Side-chain swaps in a nanobody against a Tetragenococcus halophilus esterase

The target is an esterase family protein from Tetragenococcus halophilus: MHFEQRSFYSNQLEKEMPFNVYGHAGKAVLVFPSSGGSQNEYADFGMIASCSSFIEKGLLRFYTAASYDNESWLANNKSPHEMAEAHRCYENYIIQELIPLITYETNSPQVIATGCSMGGFHTLNFALKHPDIFTTAIALSGVYDIRFFTGDYYNDLAVYFNSPIDYLPSLKDPWFIDHYRQNTYITCVGQGDWELPHLLQTKNLQKILKLETYFSIRIPWYTKHLMHKINFNLLA

The starting binder is a nanobody (VHH), numbered sequentially along its chain: EVQLVESGGGLVQTGDSLRLSCAASGSTENIQIMAWFRQAPGKQRELVARVESDGGTYYADFAKVRFTISRDTAKQTVYLQMSSLRPEDTAVYYCAVAKGFSLYWGQGTQVTVSS

Backbone model:
């Protein structure tokens, strides 16, 4: 399997940002890591191995990002507003710097987003805010209420616009709604007791986002047959 | 683009009422949120109240009892009725609207409550 450890200086984050590439051809997949995770996390949890048949056949090409969460949503010394402003810098890095690199290298204007837990949050939040770029999103055991990270944010609008549970019910702009109807949004969650917060947030999202979804997966996330099923649907 | 015109600010006495208005013009279709914020000297800007496109409202704790937000969708205008004003309510009040994920701000209107 083709594998590269890469980095470049981000003007938006004012630092060197690493990422990994797995594969040589096919649809671009951008992976967001879980809480404070590195660009190595997705492979370390066996997710790249679970997709190896698609990667080696040149059907999928994975780009695994580094996080900025410790400076943003996990920064205990910041107010919710300051967390959202730090996240805006990360969003600018992803959208203005990393995505153009990916779309140039893959010769495709559109990208699949995926990730687990915090990565599931980023996956859905980025895909809903940028539905012309991320036309497919696969969020595994995500969180979709920003209060999971900030607690009460006192309705700060910068924070509000990073909370899918909060912004989706009132979003009526037909440009976004028409994209959502064309795009594919997949949410997956386990139903064990330890996943209860993620299950509840996934169920709340289902009440709000009237989209095609694959539900009630009782299987722990990171299983190879779940990823095989998801990848088959994306290629069909 | 959305342009916002605020009105109704001024100098009032403790216990007075005041009604702020904010008219949105330009590309006003599908406005998701209309809101009032305030900023007192030396403090951060804070939400007072918002009204969403589905009619849902939210109020900051200090505003729940004394302030009422309302929206005239036909005029694309948001109002803030303020009652029982206190010196602590002295601030610049800003109208804000959200369309999609874009946030637009008015220039602000000064409200001063004398004791």
């Amino acid at each position: 399997m083709h594998f590269e450890q890469r980095s470049f200086y981000s003007n938006q984050l004012e630092k060197e940002m690493p990422f990994n590439v797995y594969g040589h051809a096919g649809k671009a997949v951008l992976v967001f890591p879980s809480s404070g995770g590195s660009q190595n996390e997705y492979a370390d949890f066996g997710m790249i191995a679970s997709c190896s048949s698609f990667i080696e056949k040149g059907l999928l090409r994975f780009y695994t990002a580094a996080s900025y969460d410790n400076e943003s949503w996990l920064a205990n010394n910041k107010s919710p507003h300051e967390m959202a402003e730090a996240h805006r810098c990360y969003e600018n890095y992803i959208i203005q710097e990393l995505i153009p690199l990916i779309t140039y290298e893959t010769n495709s204007p559109q990208v699949i987003a995926t990730g687990c837990s915090m990565g599931g949050f980023h996956t859905l939040n980025f895909a809903l805010k940028h539905p012309d770029i991320f036309t497919t999103a696969i969020a595994l055991s995500g969180v979709y209420d920003i209060r999971f990270f900030t607690g009460d944010y006192y309705n700060d609008l910068a924070v509000y616009f990073n909370s899918p549970i909060d912004y989706l019910p009132s979003l009526k702009d037909p440009w976004f709604i028409d994209h959502y109807r064309q795009n594919t949004y997949i949410t997956c969650v386990g139903q064990g007791d330890w996943e209860l917060p993620h299950l509840l947030q996934t169920k709340n999202l289902q009440k709000i986002l009237k989209l095609e979804t694959y539900f009630s997966i009782r299987i722990p996330w990171y299983t190879k047959h779940l990823m095989h099923k998801i990848n088959f649907n994306l290629l069909a | 683009e959305v342009q916002l015109v605020e009105s109704g600010g001024g100098l009032v006495q403790t216990g007075d009422s005041l009604r702020l208005s904010c008219a949105a013009s330009g590309s006003t279709e599908n406005i998701q949120i209309m809101a009032w914020f305030r900023q007192a000297p030396g403090k951060q800007r804070e939400l007072v109240a918002r009204v969403e496109s589905d009619g849902g409202t939210y109020y900051a704790d200090f505003a729940k009892v004394r302030f009422t937000i309302s929206r005239d969708t036909a005029k694309q205008t948001v109002y803030l009725q303020m009652s029982s004003l206190r010196p602590e309510d002295t601030a610049v009040y800003y109208c804000a609207v959200a369309k999609g994920f874009s946030l637009y701000w008015g220039q602000g209107t000064q409200v001063t409550v004398s004791s």

All structures and binding changes described here are computed predictions, not measurements.

The first trial makes N30Y in the binder's CDR1, where N30 rests against target K172, D173 and P174. The predicted binding outcome, compared with the start, is a gain. Y30 touches the same three residues, and its ring probably covers them more fully than the small amide does. This variant becomes the current lead.

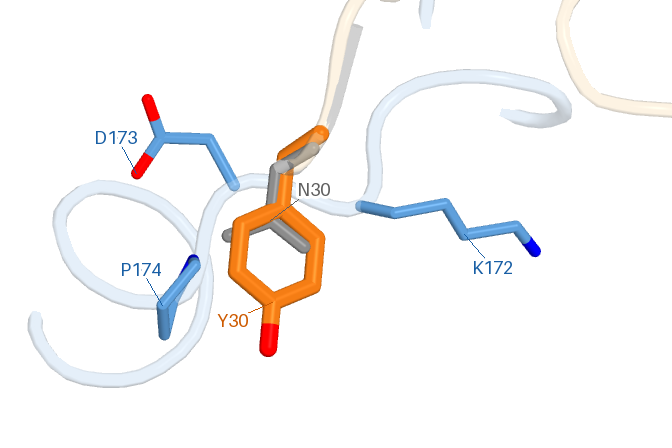
N30Y beside target K172, D173 and P174, with the old side chain gray, the new one orange and target residues blue. Throughout, dashed lines are the polar contacts of just the one model drawn; the text follows the consensus of the predictions, so the two can differ.

Trial 2 makes E52L in CDR2, replacing a glutamate that lies against target Y160 in the current lead. The modelled interaction benefits, and the swap is kept. L52 only grazes Y160, while binder Y58 gains contact with target Y154 and binder R50 loses its packing and backbone hydrogen bond with target N155. Since leucine adds little contact, the gain may come from removing a poorly accommodated charge.

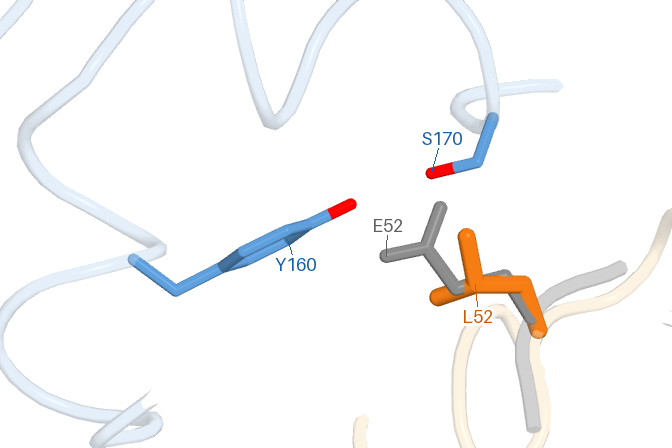
E52L with target Y160 and S170.

Trial 3 combines Q32N+S53D. In CDR1, Q32 touches target F161, S170 and L171 and hydrogen-bonds to S170 and the Y167 backbone; in CDR2, S53 bonds to the target's S170 backbone. The pair is predicted to worsen binding sharply and is dropped. N32 retains only packing against S170, while D53 forms a salt bridge with target K172 and binder L103 reaches target F161. These additions apparently cannot replace the lost hydrogen bonds, though the trial does not separate the swaps.

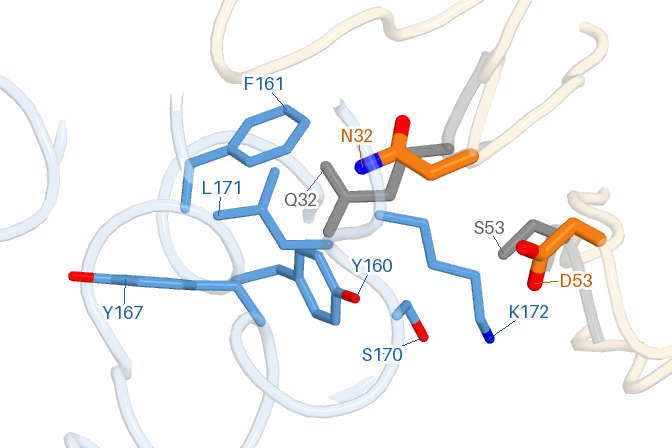
Q32N+S53D with target F161, Y167, S170, L171 and K172.

Trial 4 makes D54Q+Y58N in CDR2. D54 has no stable target contact, whereas Y58 lies against target Y154 and N155 and bonds to the Y154 backbone. Predicted association is disfavored relative to the current lead. Q54 brushes target P169, S170 and K172, and N58 keeps only N155. Binder R50 regains packing on N155, but binder Q32 loses both hydrogen bonds and binder I33 leaves target F161. Either swap could be responsible.

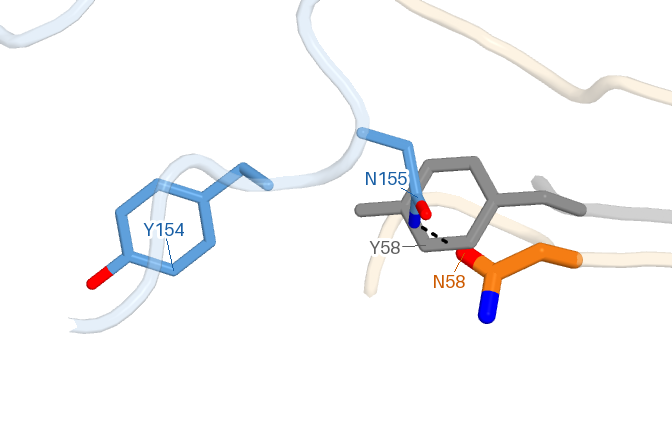
Y58N with target Y154 and N155.

Trial 5, Q32I, puts a branched hydrocarbon in place of the glutamine that bonds to target Y167 and S170. The computed outcome against the current lead is a large loss. The variant cannot be placed reliably on the target, so its contacts are unknown. Isoleucine's inability to form side-chain hydrogen bonds is a plausible cause.

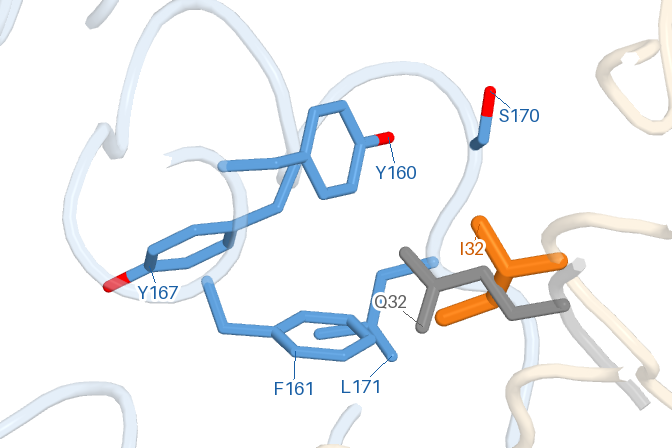
Q32I with target Y160, F161, Y167, S170 and L171.

Trial 6 makes Q32N alone, shortening by one carbon the side chain that reaches target F161, Y167, S170 and L171. The predicted interaction suffers. N32 makes neither hydrogen bond and only skims F161, S170 and L171, suggesting that the amide needs glutamine's reach. The loss is smaller than in trial 3, so S53D probably adds harm there despite its salt bridge.

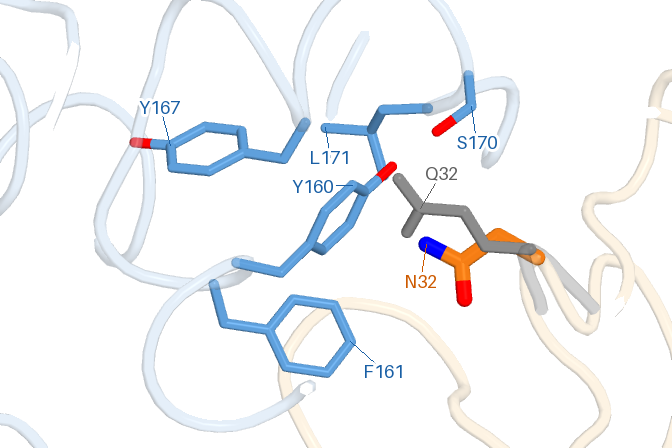
Q32N with target Y160, F161, Y167, S170 and L171.

Trial 7 considers I33V in CDR1, where isoleucine sits against target L157, Y160 and F161. The swap tends to worsen predicted binding. V33 keeps L157 and F161 but no longer reaches Y160, so the missing methyl group probably leaves this hydrophobic patch less well covered.

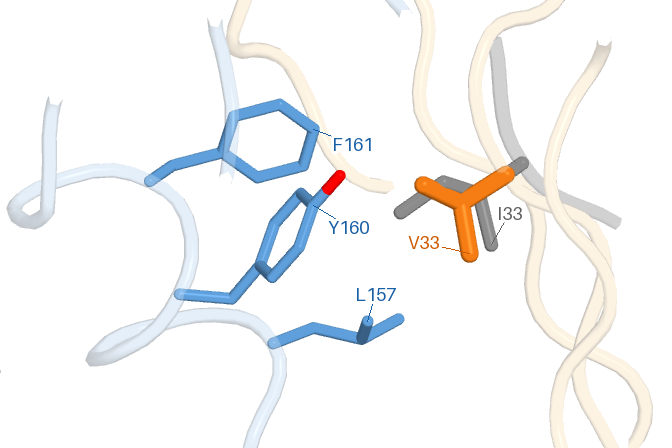
I33V with target L157, Y160 and F161.

Trial 8, D54E, lengthens a CDR2 side chain that has no lasting contact with the target. Modelled association is disfavored relative to the current lead. E54 grazes target S170, binder Q32 loses both hydrogen bonds, and binder I33 loses target F161. The same losses accompany D54Q in trial 4, suggesting that a longer residue here unsettles CDR1.

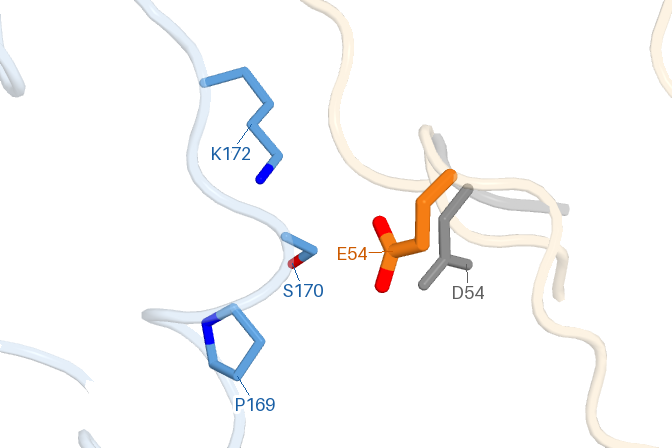
D54E with target P169, S170 and K172.

Trial 9 makes A35G in CDR1, removing a methyl group in light contact with target L157. The expected outcome for binding, relative to the current lead, is a loss. G35 makes no persistent target contact. The methyl may fill a small space beside L157, or glycine may loosen the binder's local backbone.

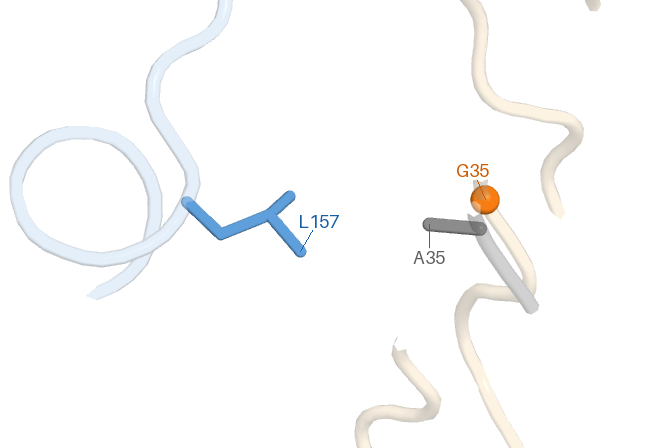
A35G with target L157.

Trial 10 makes F101Y in CDR3, adding a hydroxyl to a ring nestled among target K129, F161, Y167, L171 and F176. The computed interaction suffers greatly. Y101 keeps all these neighbors and adds a hydrogen bond to target Y180, so the contacts alone do not explain the result. Burying a hydroxyl in this largely hydrophobic pocket may cost more than the bond returns.

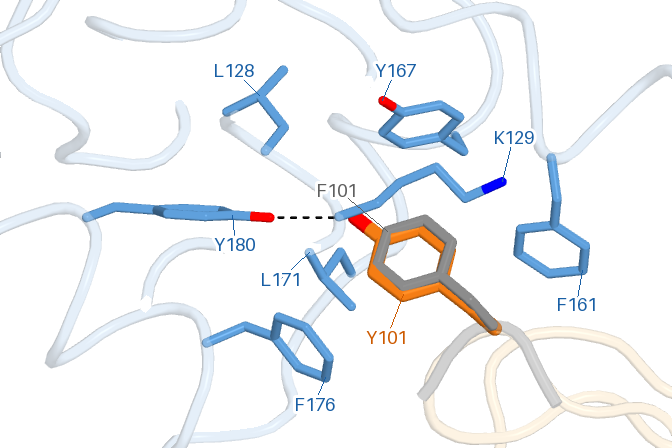
F101Y with target K129, F161, Y167, L171, F176 and Y180.

Trial 11 considers Y30E, replacing the binder ring that lies along target K172, D173 and P174. The swap is expected to worsen binding. E30 touches the same residues, while binder F101 gains target L128 and binder I33 loses target F161. Glutamate probably offers the proline a poorer surface than a ring does, and D173 may repel it despite the neighboring lysine.

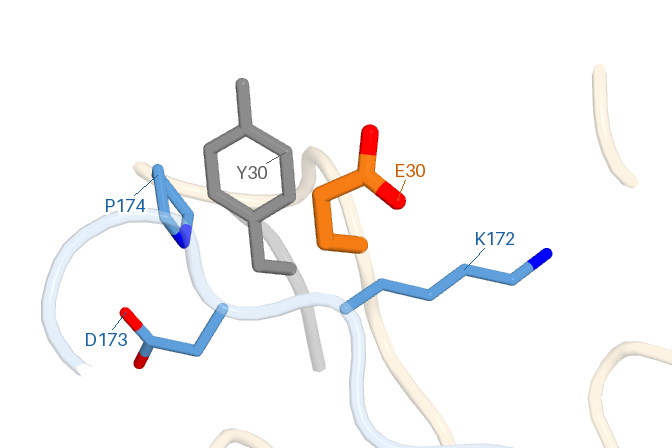
Y30E with target K172, D173 and P174.

Trial 12 combines S53N+S102T. Binder S53 bonds to the backbone of target S170, and S102 in CDR3 has no regular partner on the target. Predicted association is favored over the current lead, and both swaps are carried forward. N53 keeps the hydrogen bond and also presses against S170, while T102 still lacks a stable contact. The extra packing may help, but so might an effect of threonine on the loop, and neither swap is tested alone.

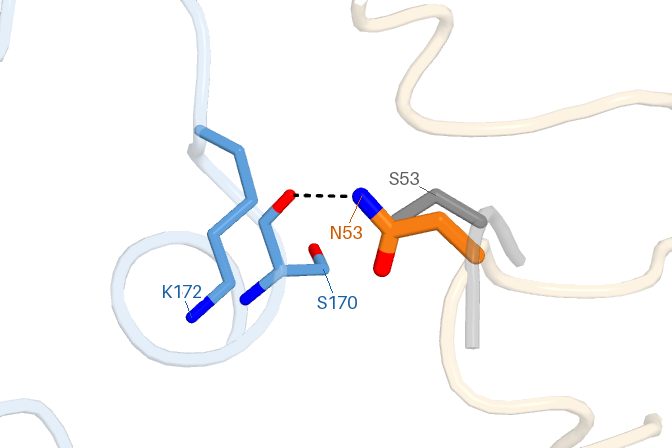
S53N with target S170 and K172.

Trial 13 makes L103D in CDR3, where leucine contacts target L157. The modelled binding outcome against the current lead is a gain, and the swap is kept. D103 touches both L157 and F161 of the target. Binder Q32 trades its bonds to target Y167 and S170 for one to Y160, binder R50 again packs against target N155, and binder I33 loses F161. The aspartate forms no salt bridge, so the benefit may reflect a resettling of the interface.

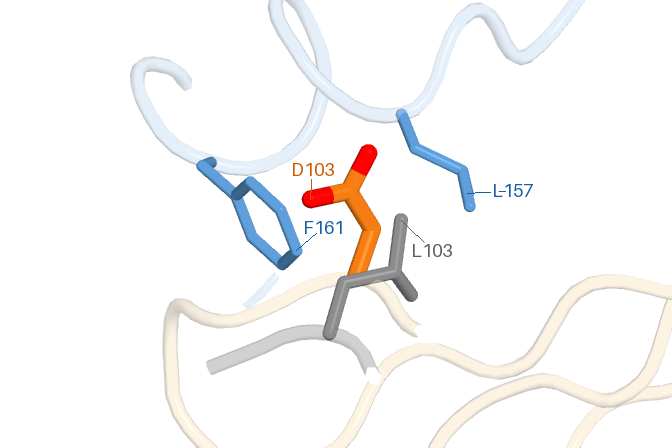
L103D with target L157 and F161.

Trial 14, A98V, enlarges a CDR3 residue that rests on target F161. The predicted interaction suffers. V98 touches target L157 as well as F161, but binder I33 and D103 both lose L157. The branched side chain appears to crowd its neighbors away from that leucine.

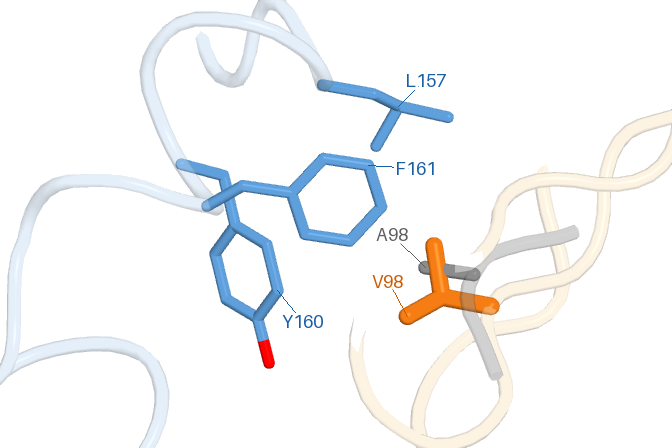
A98V with target L157, Y160 and F161.

Trial 15 considers Y58T in CDR2, where the tyrosine now contacts only target N155. The swap leaves predicted binding about the same, and the current lead stands. T58 makes just a glancing contact with N155, which suggests that the ring contributes little at this stage.

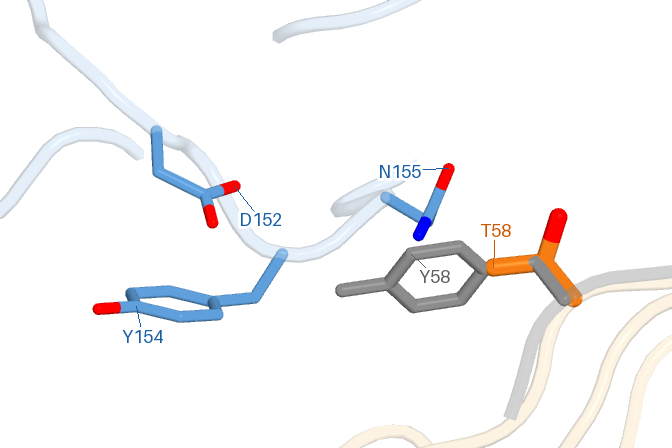
Y58T with target D152, Y154 and N155.

The best design overall comes from trial 13 and carries N30Y+E52L+S53N+S102T+L103D. It is predicted to bind far better than the start, and its interface is modelled with confidence.

Its sequence is: EVQLVESGGGLVQTGDSLRLSCAASGSTEYIQIMAWFRQAPGKQRELVARVLNDGGTYYADFAKVRFTISRDTAKQTVYLQMSSLRPEDTAVYYCAVAKGFTDYWGQGTQVTVSS

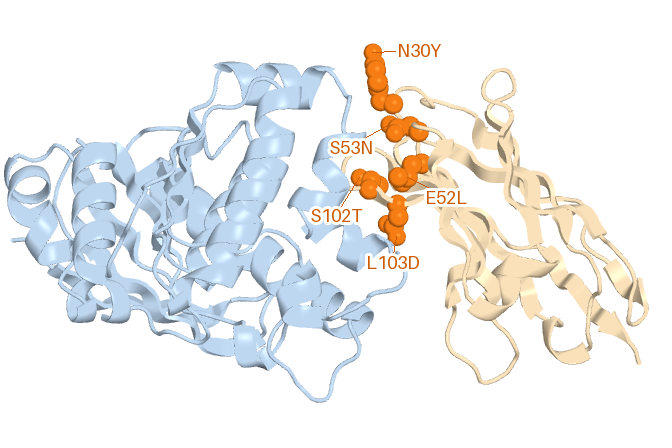
The whole final complex, with the target pale blue, the binder pale orange and the side chains that differ from the start as orange spheres.

The predictions favor a binder that covers the target's hydrophobic surface around L157, Y160 and F161 with closely sized side chains: isoleucine at binder position 33 and alanine at 35 and 98, with framework F37 also against L157. They favor phenylalanine at 101 in the pocket lined by target K129, F161, Y167, L171 and F176, and tyrosine at 30 along target K172 to P174. Among polar residues, they favor glutamine at 32, long enough to hydrogen-bond, and a neutral residue at 53 that bonds to the target's S170 backbone. Leucine is preferred to glutamate at 52, and aspartate to leucine at 103, for less certain reasons. Binder L47, R50 and Y58 meet target N155, although threonine serves about as well at 58.

The binder changes to avoid, by these predictions, are shortening Q32 or making it nonpolar, adding a hydroxyl to F101, trimming I33 or A35, enlarging D54 or A98, and placing an acid at 30 or probably at 53. A new hydrogen bond or salt bridge does not by itself ensure better predicted binding.